User: The target is Protein TusB: MTAIQTLHILNKSPDHPRATRCLEMVAEEDCLLLIGGGVLLLATDNLPGISRVFALTQDLDARGLANLAGNVSAVDYAEMVSLSVQAQRVISW

The starting antibody Fv, numbered sequentially along its heavy (HC) and light (LC) chains, is: VH: QVQLVQSGAEVKKPGASVKVSCKAFGYTFIFYYIHWVRQAPGQGLEWVGWIDPFSDRTNYAQKFQGRVTMTRDTSISTAYMELSRLRSDDTAVYYCARSKGGPGQLDIWGQGTMVTVSS VL: DIQMTQSPSSVSASVGDRVTIACRASESIRKYLNWYQQRPGKAPQLLIYAASKLHSGVPSRFSGSGSGTDFTLTINSLQPEDFATYYCQQNRGIRWTFGGGTKLEIK

The two are predicted to dock like this:
Amino acid sequence: MTAIQTLHILNKSPDHPRATRCLEMVAEEDCLLLIGGGVLLLATDNLPGISRVFALTQDLDARGLANLAGNVSAVDYAEMVSLSVQAQRVISW
Amino acid sequence: QVQLVQSGAEVKKPGASVKVSCKAFGYTFIFYYIHWVRQAPGQGLEWVGWIDPFSDRTNYAQKFQGRVTMTRDTSISTAYMELSRLRSDDTAVYYCARSKGGPGQLDIWGQGTMVTVSS
Amino acid sequence: DIQMTQSPSSVSASVGDRVTIACRASESIRKYLNWYQQRPGKAPQLLIYAASKLHSGVPSRFSGSGSGTDFTLTINSLQPEDFATYYCQQNRGIRWTFGGGTKLEIK
Repeated sequence: MTAIQTLHILNKSPDHPRATRCLEMVAEEDCLLLIGGGVLLLATDNLPGISRVFALTQDLDARGLANLAGNVSAVDYAEMVSLSVQAQRVISW
Repeated sequence: QVQLVQSGAEVKKPGASVKVSCKAFGYTFIFYYIHWVRQAPGQGLEWVGWIDPFSDRTNYAQKFQGRVTMTRDTSISTAYMELSRLRSDDTAVYYCARSKGGPGQLDIWGQGTMVTVSS
Repeated sequence: DIQMTQSPSSVSASVGDRVTIACRASESIRKYLNWYQQRPGKAPQLLIYAASKLHSGVPSRFSGSGSGTDFTLTINSLQPEDFATYYCQQNRGIRWTFGGGTKLEIK
């Protein structure tokens, strides 16, 4: 069973240099998990169309972004842990 | 090879229900949304809704709320769309298609399932 | 829900022509706009995503442009296989919507 090669976890806002670096490194077969300020990427044009994107429900709700999360999977904390366990590699940004 | 294979054509009477299946091959089923899109004869494409096989969450077009149910069975990599209380204007080809997260797009489409509703 | 309006509904053209198809959203969708080609009797196929990015295997004679509410699909030097119906589709909103389609016919 091939799960996820790399799970990228991003908690930086879109204007942070590490957010830019993260998006440059996300490959087609990777997944991106947005938490904290990282969920603000949903308000930009820079969300990668080539990778599966998840966002923590708590952080979406706190910022009023649930209605902007088109094809993004909102996940709770337990689902975030499950996702991390399924990845071959996890990179925090 | 990545593909979506749908169940065969259906003929139904008004008031009945139909359940169309869509089986995924060649990719990790739970990491892509499955969308349903229909097309009445000679008409354009109409989005019906999606299911996220990872979370089992669904989202339906407003006109189908209360009549459509989307489900999935992850053990056989299969998505389902059930449409109830059929009427003649539900006659259409029903496609399944997949998308990724983010600004997703429908990159792989099933072959379509013709559903005919006639008295 | 976000309405998508395509124009024209049909266009007649010859092999070798340049064709432009327009798509307009009822509110800003930024660059969350995809284009699909559907040949008669076939399932649709993805052409362009994120307004302007070519899907893998799509010939470079296809291009997309636009942002916000106004988008175009351009086909340079039409080939016989390009005679099909073209749909735009937005994925900015929670509920996705398609344009009404543009049928490209041989003159």

Advisor: Every structure and binding verdict here is computed, not measured.

User: Which way does affinity move with HC Y33H?

Advisor: Upward, by prediction, so this becomes the baseline. In CDR-H1, Tyr33 packs against target Arg52 and Asn71 and hydrogen-bonds to Val72 and Ser73, whereas histidine only grazes the surface. HC Phe31 gains packing on target Arg52 and Phe54, and HC Gly102 gains a backbone bond to target Ile50. The smaller ring may let the loops settle better, despite losses that include HC Asp52's salt bridge to target Arg52.

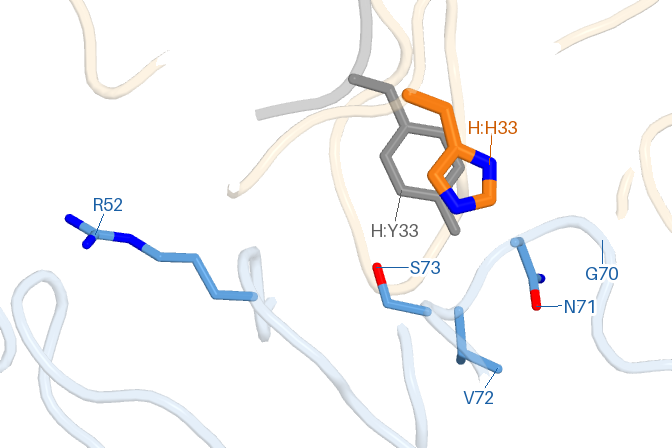
HC Y33H near target Arg52 and Gly70 through Ser73, with the old side chain gray, the new one orange and target residues blue. These views use one predicted model apiece and draw its polar contacts as dashes; the description keeps to bonds found in a majority of the models.

User: Tell me plainly whether LC R30G helps or harms binding.

Advisor: Neither, in the model, and the baseline stays. This CDR-L1 arginine forms a salt bridge with target Asp45 and bonds to the Ala43 backbone. Glycine does neither, but LC Arg92 takes over the backbone bond, which may compensate.

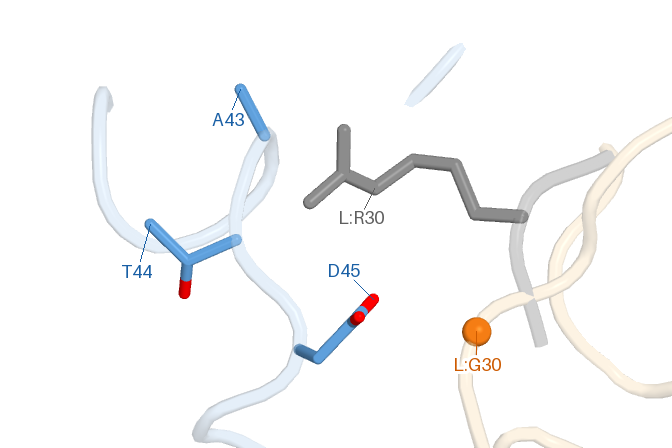
LC R30G near target Ala43, Thr44 and Asp45.

User: Is HC G101A an upgrade?

Advisor: No, a predicted downgrade. CDR-H3 loses two backbone hydrogen bonds, from Gly101 to target Ser51 and from Gly102 to target Ile50. That pairing probably needs a loop shape glycine adopts more easily.

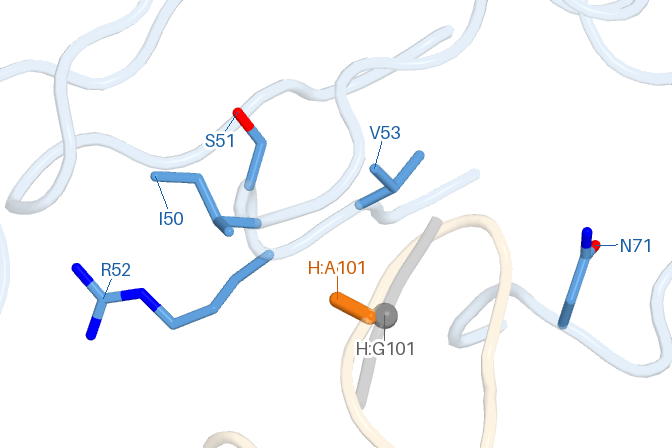
HC G101A near target Ile50 through Val53 and Asn71.

User: Rank HC R57F against the baseline: which binds more strongly?

Advisor: The baseline, by a wide predicted margin. Arg57 in CDR-H2 forms salt bridges with target Asp76 and Glu79 and bonds to the Ala74 backbone. Phenylalanine has no charge to offer this acidic patch and finds no lasting contact.

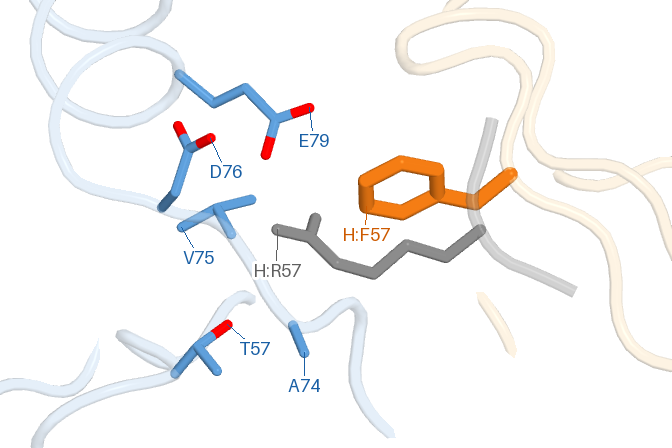
HC R57F near target Ala74, Asp76 and Glu79.

User: Does HC K100L improve affinity?

Advisor: No, predicted affinity drops. Lys100 in CDR-H3 rests against target Ser51, and leucine loses that contact, perhaps because its shorter, branched chain cannot reach.

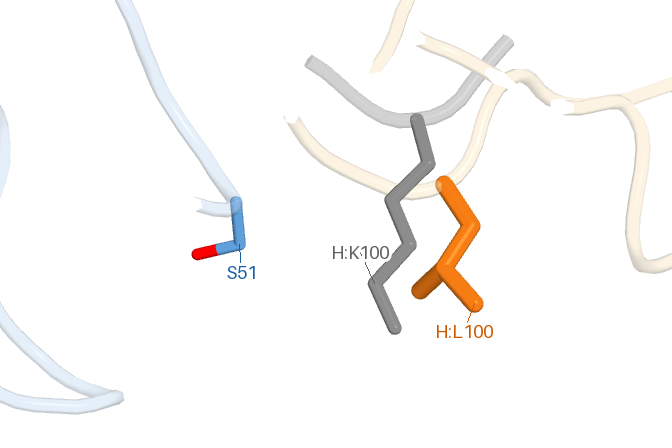
HC K100L near target Ser51.

User: After HC F54R, does binding go down?

Advisor: Yes, predicted binding falls sharply. This CDR-H2 ring nestles among target Phe54, Val75, Glu79 and Leu83, a largely hydrophobic patch that probably resists burying a charge. The variant cannot be placed reliably, so arginine's contacts are unknown.

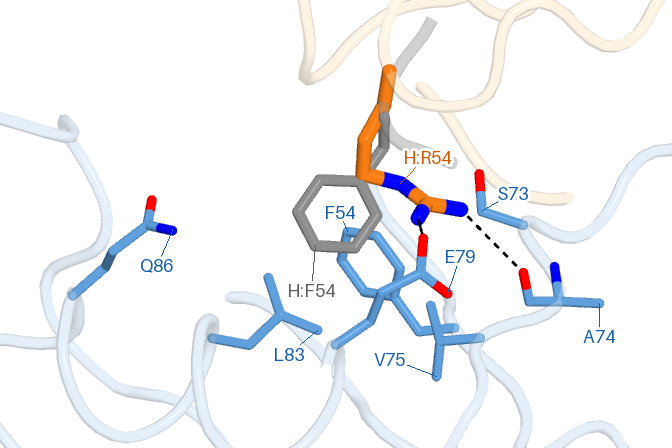
HC F54R near target Phe54, Val75, Glu79 and Leu83.

User: Where does HC F31E take affinity?

Advisor: Downward, in the prediction. The CDR-H1 ring lies against target Ile4, Arg52 and Phe54. Glutamate trades this for contact with target Thr2 and a backbone bond to Arg52, apparently a poor substitute for aromatic packing.

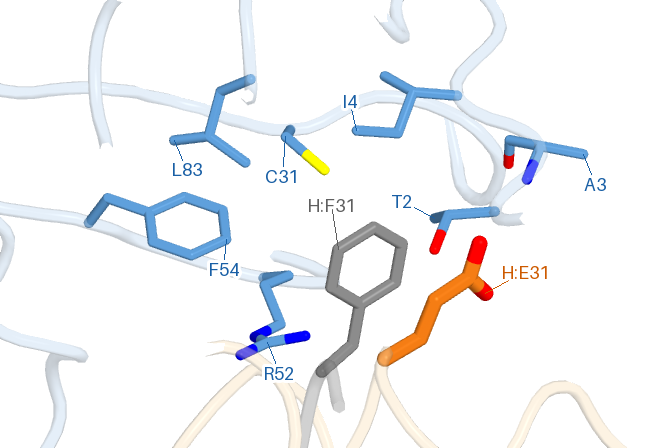
HC F31E near target Thr2, Ile4, Arg52 and Phe54.

User: Does LC K31R help or harm?

Advisor: Neither, really: predicted binding is level, and the mutation is not kept. In CDR-L1, lysine brushes target Asp45. Arginine keeps the charge and packs more closely, but adds no salt bridge.

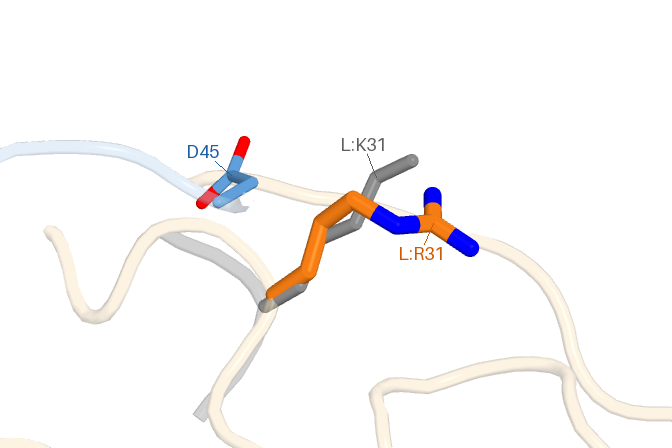
LC K31R near target Asp45.

User: Would LC I94N be an upgrade?

Advisor: No, a computed downgrade. This CDR-L3 position keeps its backbone bond and packing with target Asn67, and asparagine adds a hydrogen bond to target Gly70. Stripping water from the amide may cost more than that bond returns. HC Gly102 also loses its bond to target Ile50.

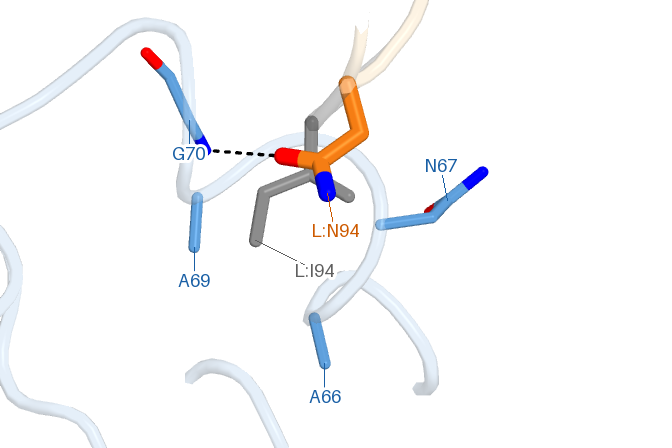
LC I94N near target Asn67 and Gly70.

User: Which binds more strongly, HC G104A or the baseline?

Advisor: Neither; they look equivalent in the model, so glycine stays. Alanine in CDR-H3 turns a glancing contact with target Asn71 into packing. Other gains and losses seem to cancel: HC His33, for example, gains a bond to target Ser73 as HC Asp52 loses one.

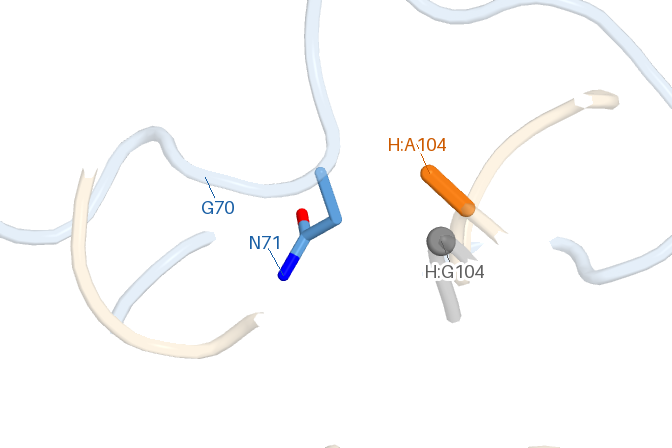
HC G104A near target Gly70 and Asn71.

User: Does affinity improve with HC G104L?

Advisor: No, it is expected to drop. Leucine only skims target Leu47, Pro48 and Asn71, while HC Phe31 loses its packing on target Arg52 and Phe54. There seems to be room for a methyl group here, but more bulk may displace the binder.

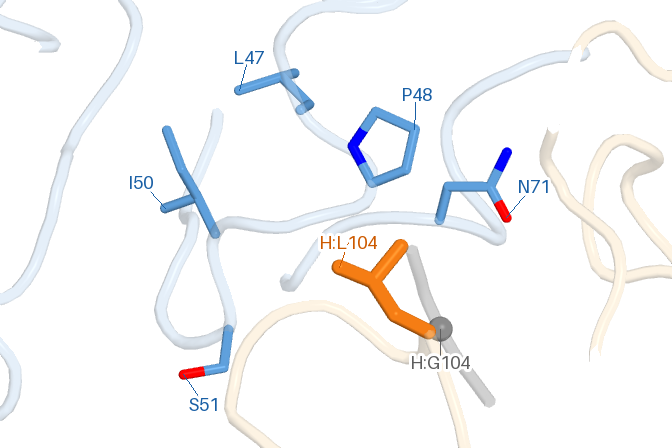
HC G104L near target Leu47, Pro48 and Asn71.

User: Does binding fall after HC H33L?

Advisor: Yes, predicted binding falls. Leucine, like histidine, hardly meets target Ser73, but CDR-H3 contacts shift, and HC Pro103 stops packing on target Pro48. Being smaller than tyrosine is evidently not enough; histidine's polarity or flat shape may matter.

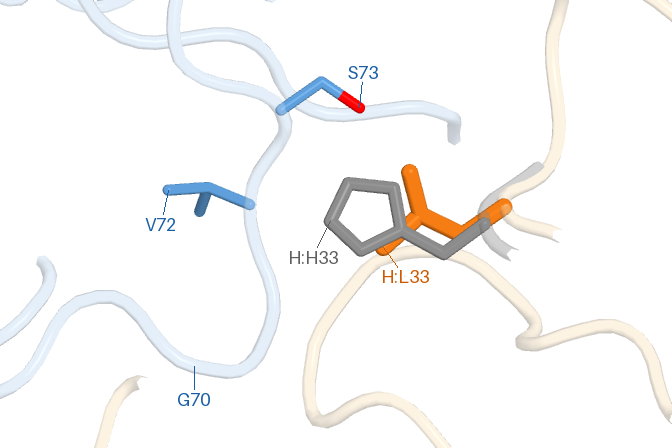
HC H33L near target Gly70, Val72 and Ser73.

User: In which direction does HC P103H move affinity?

Advisor: Upward, as modelled, and it joins Y33H in the baseline. Proline in CDR-H3 leans on target Pro48. Histidine instead packs on target Leu47 and hydrogen-bonds to its backbone, which proline's side chain cannot do. HC His33 also gains a bond to target Ala69 and packing on Gly70 and Ser73. These gains apparently outweigh lost bonds to target Leu42, Thr44 and Ile50.

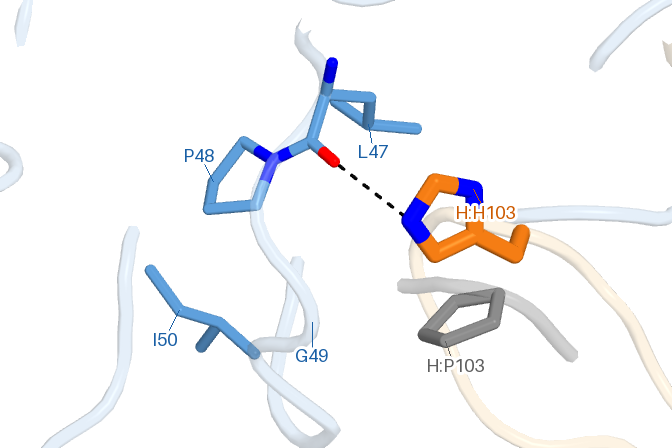
HC P103H near target Leu47 through Ile50.

User: Plainly, does HC D52N help or harm?

Advisor: It helps predicted binding and is carried into the baseline. Both CDR-H2 side chains hydrogen-bond to target Ser73, and some packing is lost, so the contacts do not explain the gain. With the salt bridge to target Arg52 gone since the first trial, a neutral amide may be cheaper to bury.

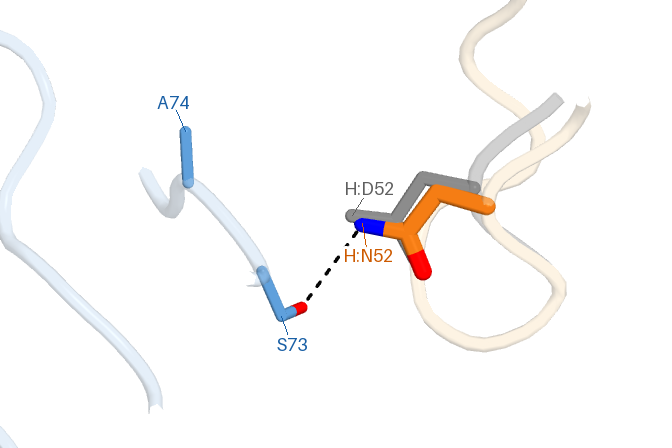
HC D52N near target Ser73 and Ala74.

User: Is HC W50L an upgrade on that?

Advisor: No, the model makes it a downgrade. Trp50 in CDR-H2 covers target Ala69 and Gly70, small helix residues that probably suit a broad, flat ring. Leucine scarcely reaches Gly70, and HC His33 loses its bond to target Ala69.

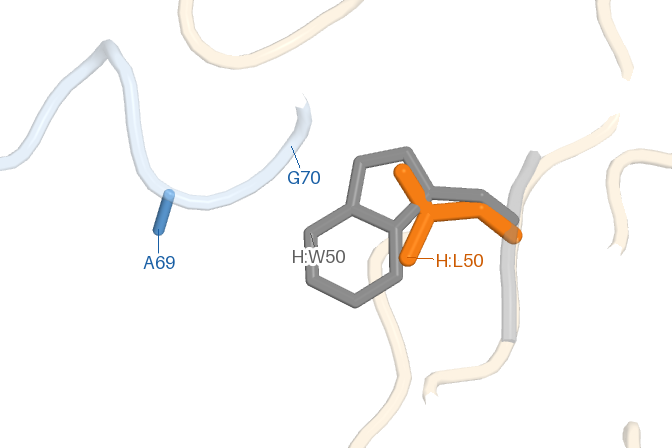
HC W50L near target Ala69 and Gly70.

User: How does HC S55K rank against the baseline?

Advisor: The baseline is predicted to bind far more strongly. Ser55 in CDR-H2 only grazes target Glu79, while lysine packs against it and forms a salt bridge. HC Tyr32 loses a bond to target Ser51, but the contacts hardly explain so large a drop. Lysine might compete with HC Arg57, which already pairs with that glutamate.

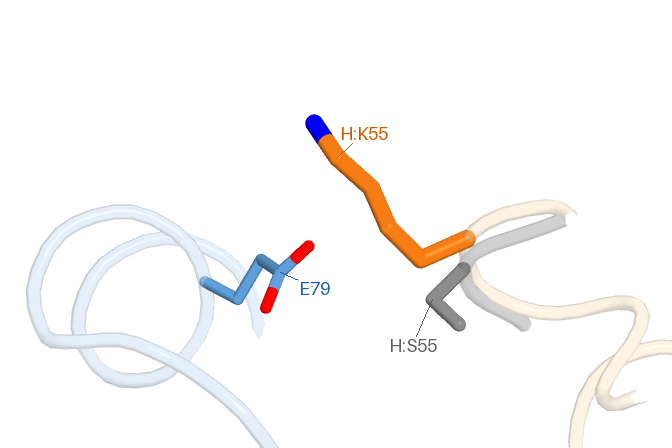
HC S55K near target Glu79.

User: Which design comes out best overall?

Advisor: HC Y33H + D52N + P103H, with a confidently modelled interface and far better predicted binding than the start. Its sequence is: VH: QVQLVQSGAEVKKPGASVKVSCKAFGYTFIFYHIHWVRQAPGQGLEWVGWINPFSDRTNYAQKFQGRVTMTRDTSISTAYMELSRLRSDDTAVYYCARSKGGHGQLDIWGQGTMVTVSS VL: DIQMTQSPSSVSASVGDRVTIACRASESIRKYLNWYQQRPGKAPQLLIYAASKLHSGVPSRFSGSGSGTDFTLTINSLQPEDFATYYCQQNRGIRWTFGGGTKLEIK

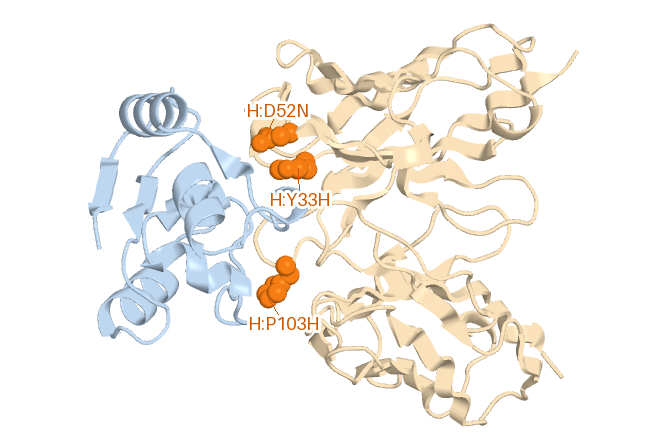
The final complex, with the target pale blue, the binder pale orange and the side chains of HC His33, Asn52 and His103 as orange spheres.

User: What does this target want from a binder?

Advisor: The predictions favor three aromatic anchors: HC Phe31 against target Ile4, Arg52 and Phe54; HC Trp50 over target Ala69 and Gly70; and HC Phe54 on the hydrophobic patch around target Val75 and Leu83. HC Arg57 supplies the positive charge for target Asp76 and Glu79.

Near target Ser73, they favor compact polar residues, HC His33 and Asn52. In CDR-H3, they favor Lys100 and a flexible Gly101 beside target Ser51, glycine or alanine at HC 104, and histidine at HC 103, although its contact with target Leu47 does not persist in the final model. LC 94 does better with isoleucine than asparagine, while LC 30 and 31 tolerate the mutations tried.

They argue against charging or shrinking the aromatic anchors, removing HC Arg57's charge, or putting leucine at HC 33 or 104. They also disfavor lysine at HC 55, where a new salt bridge comes with much weaker predicted binding.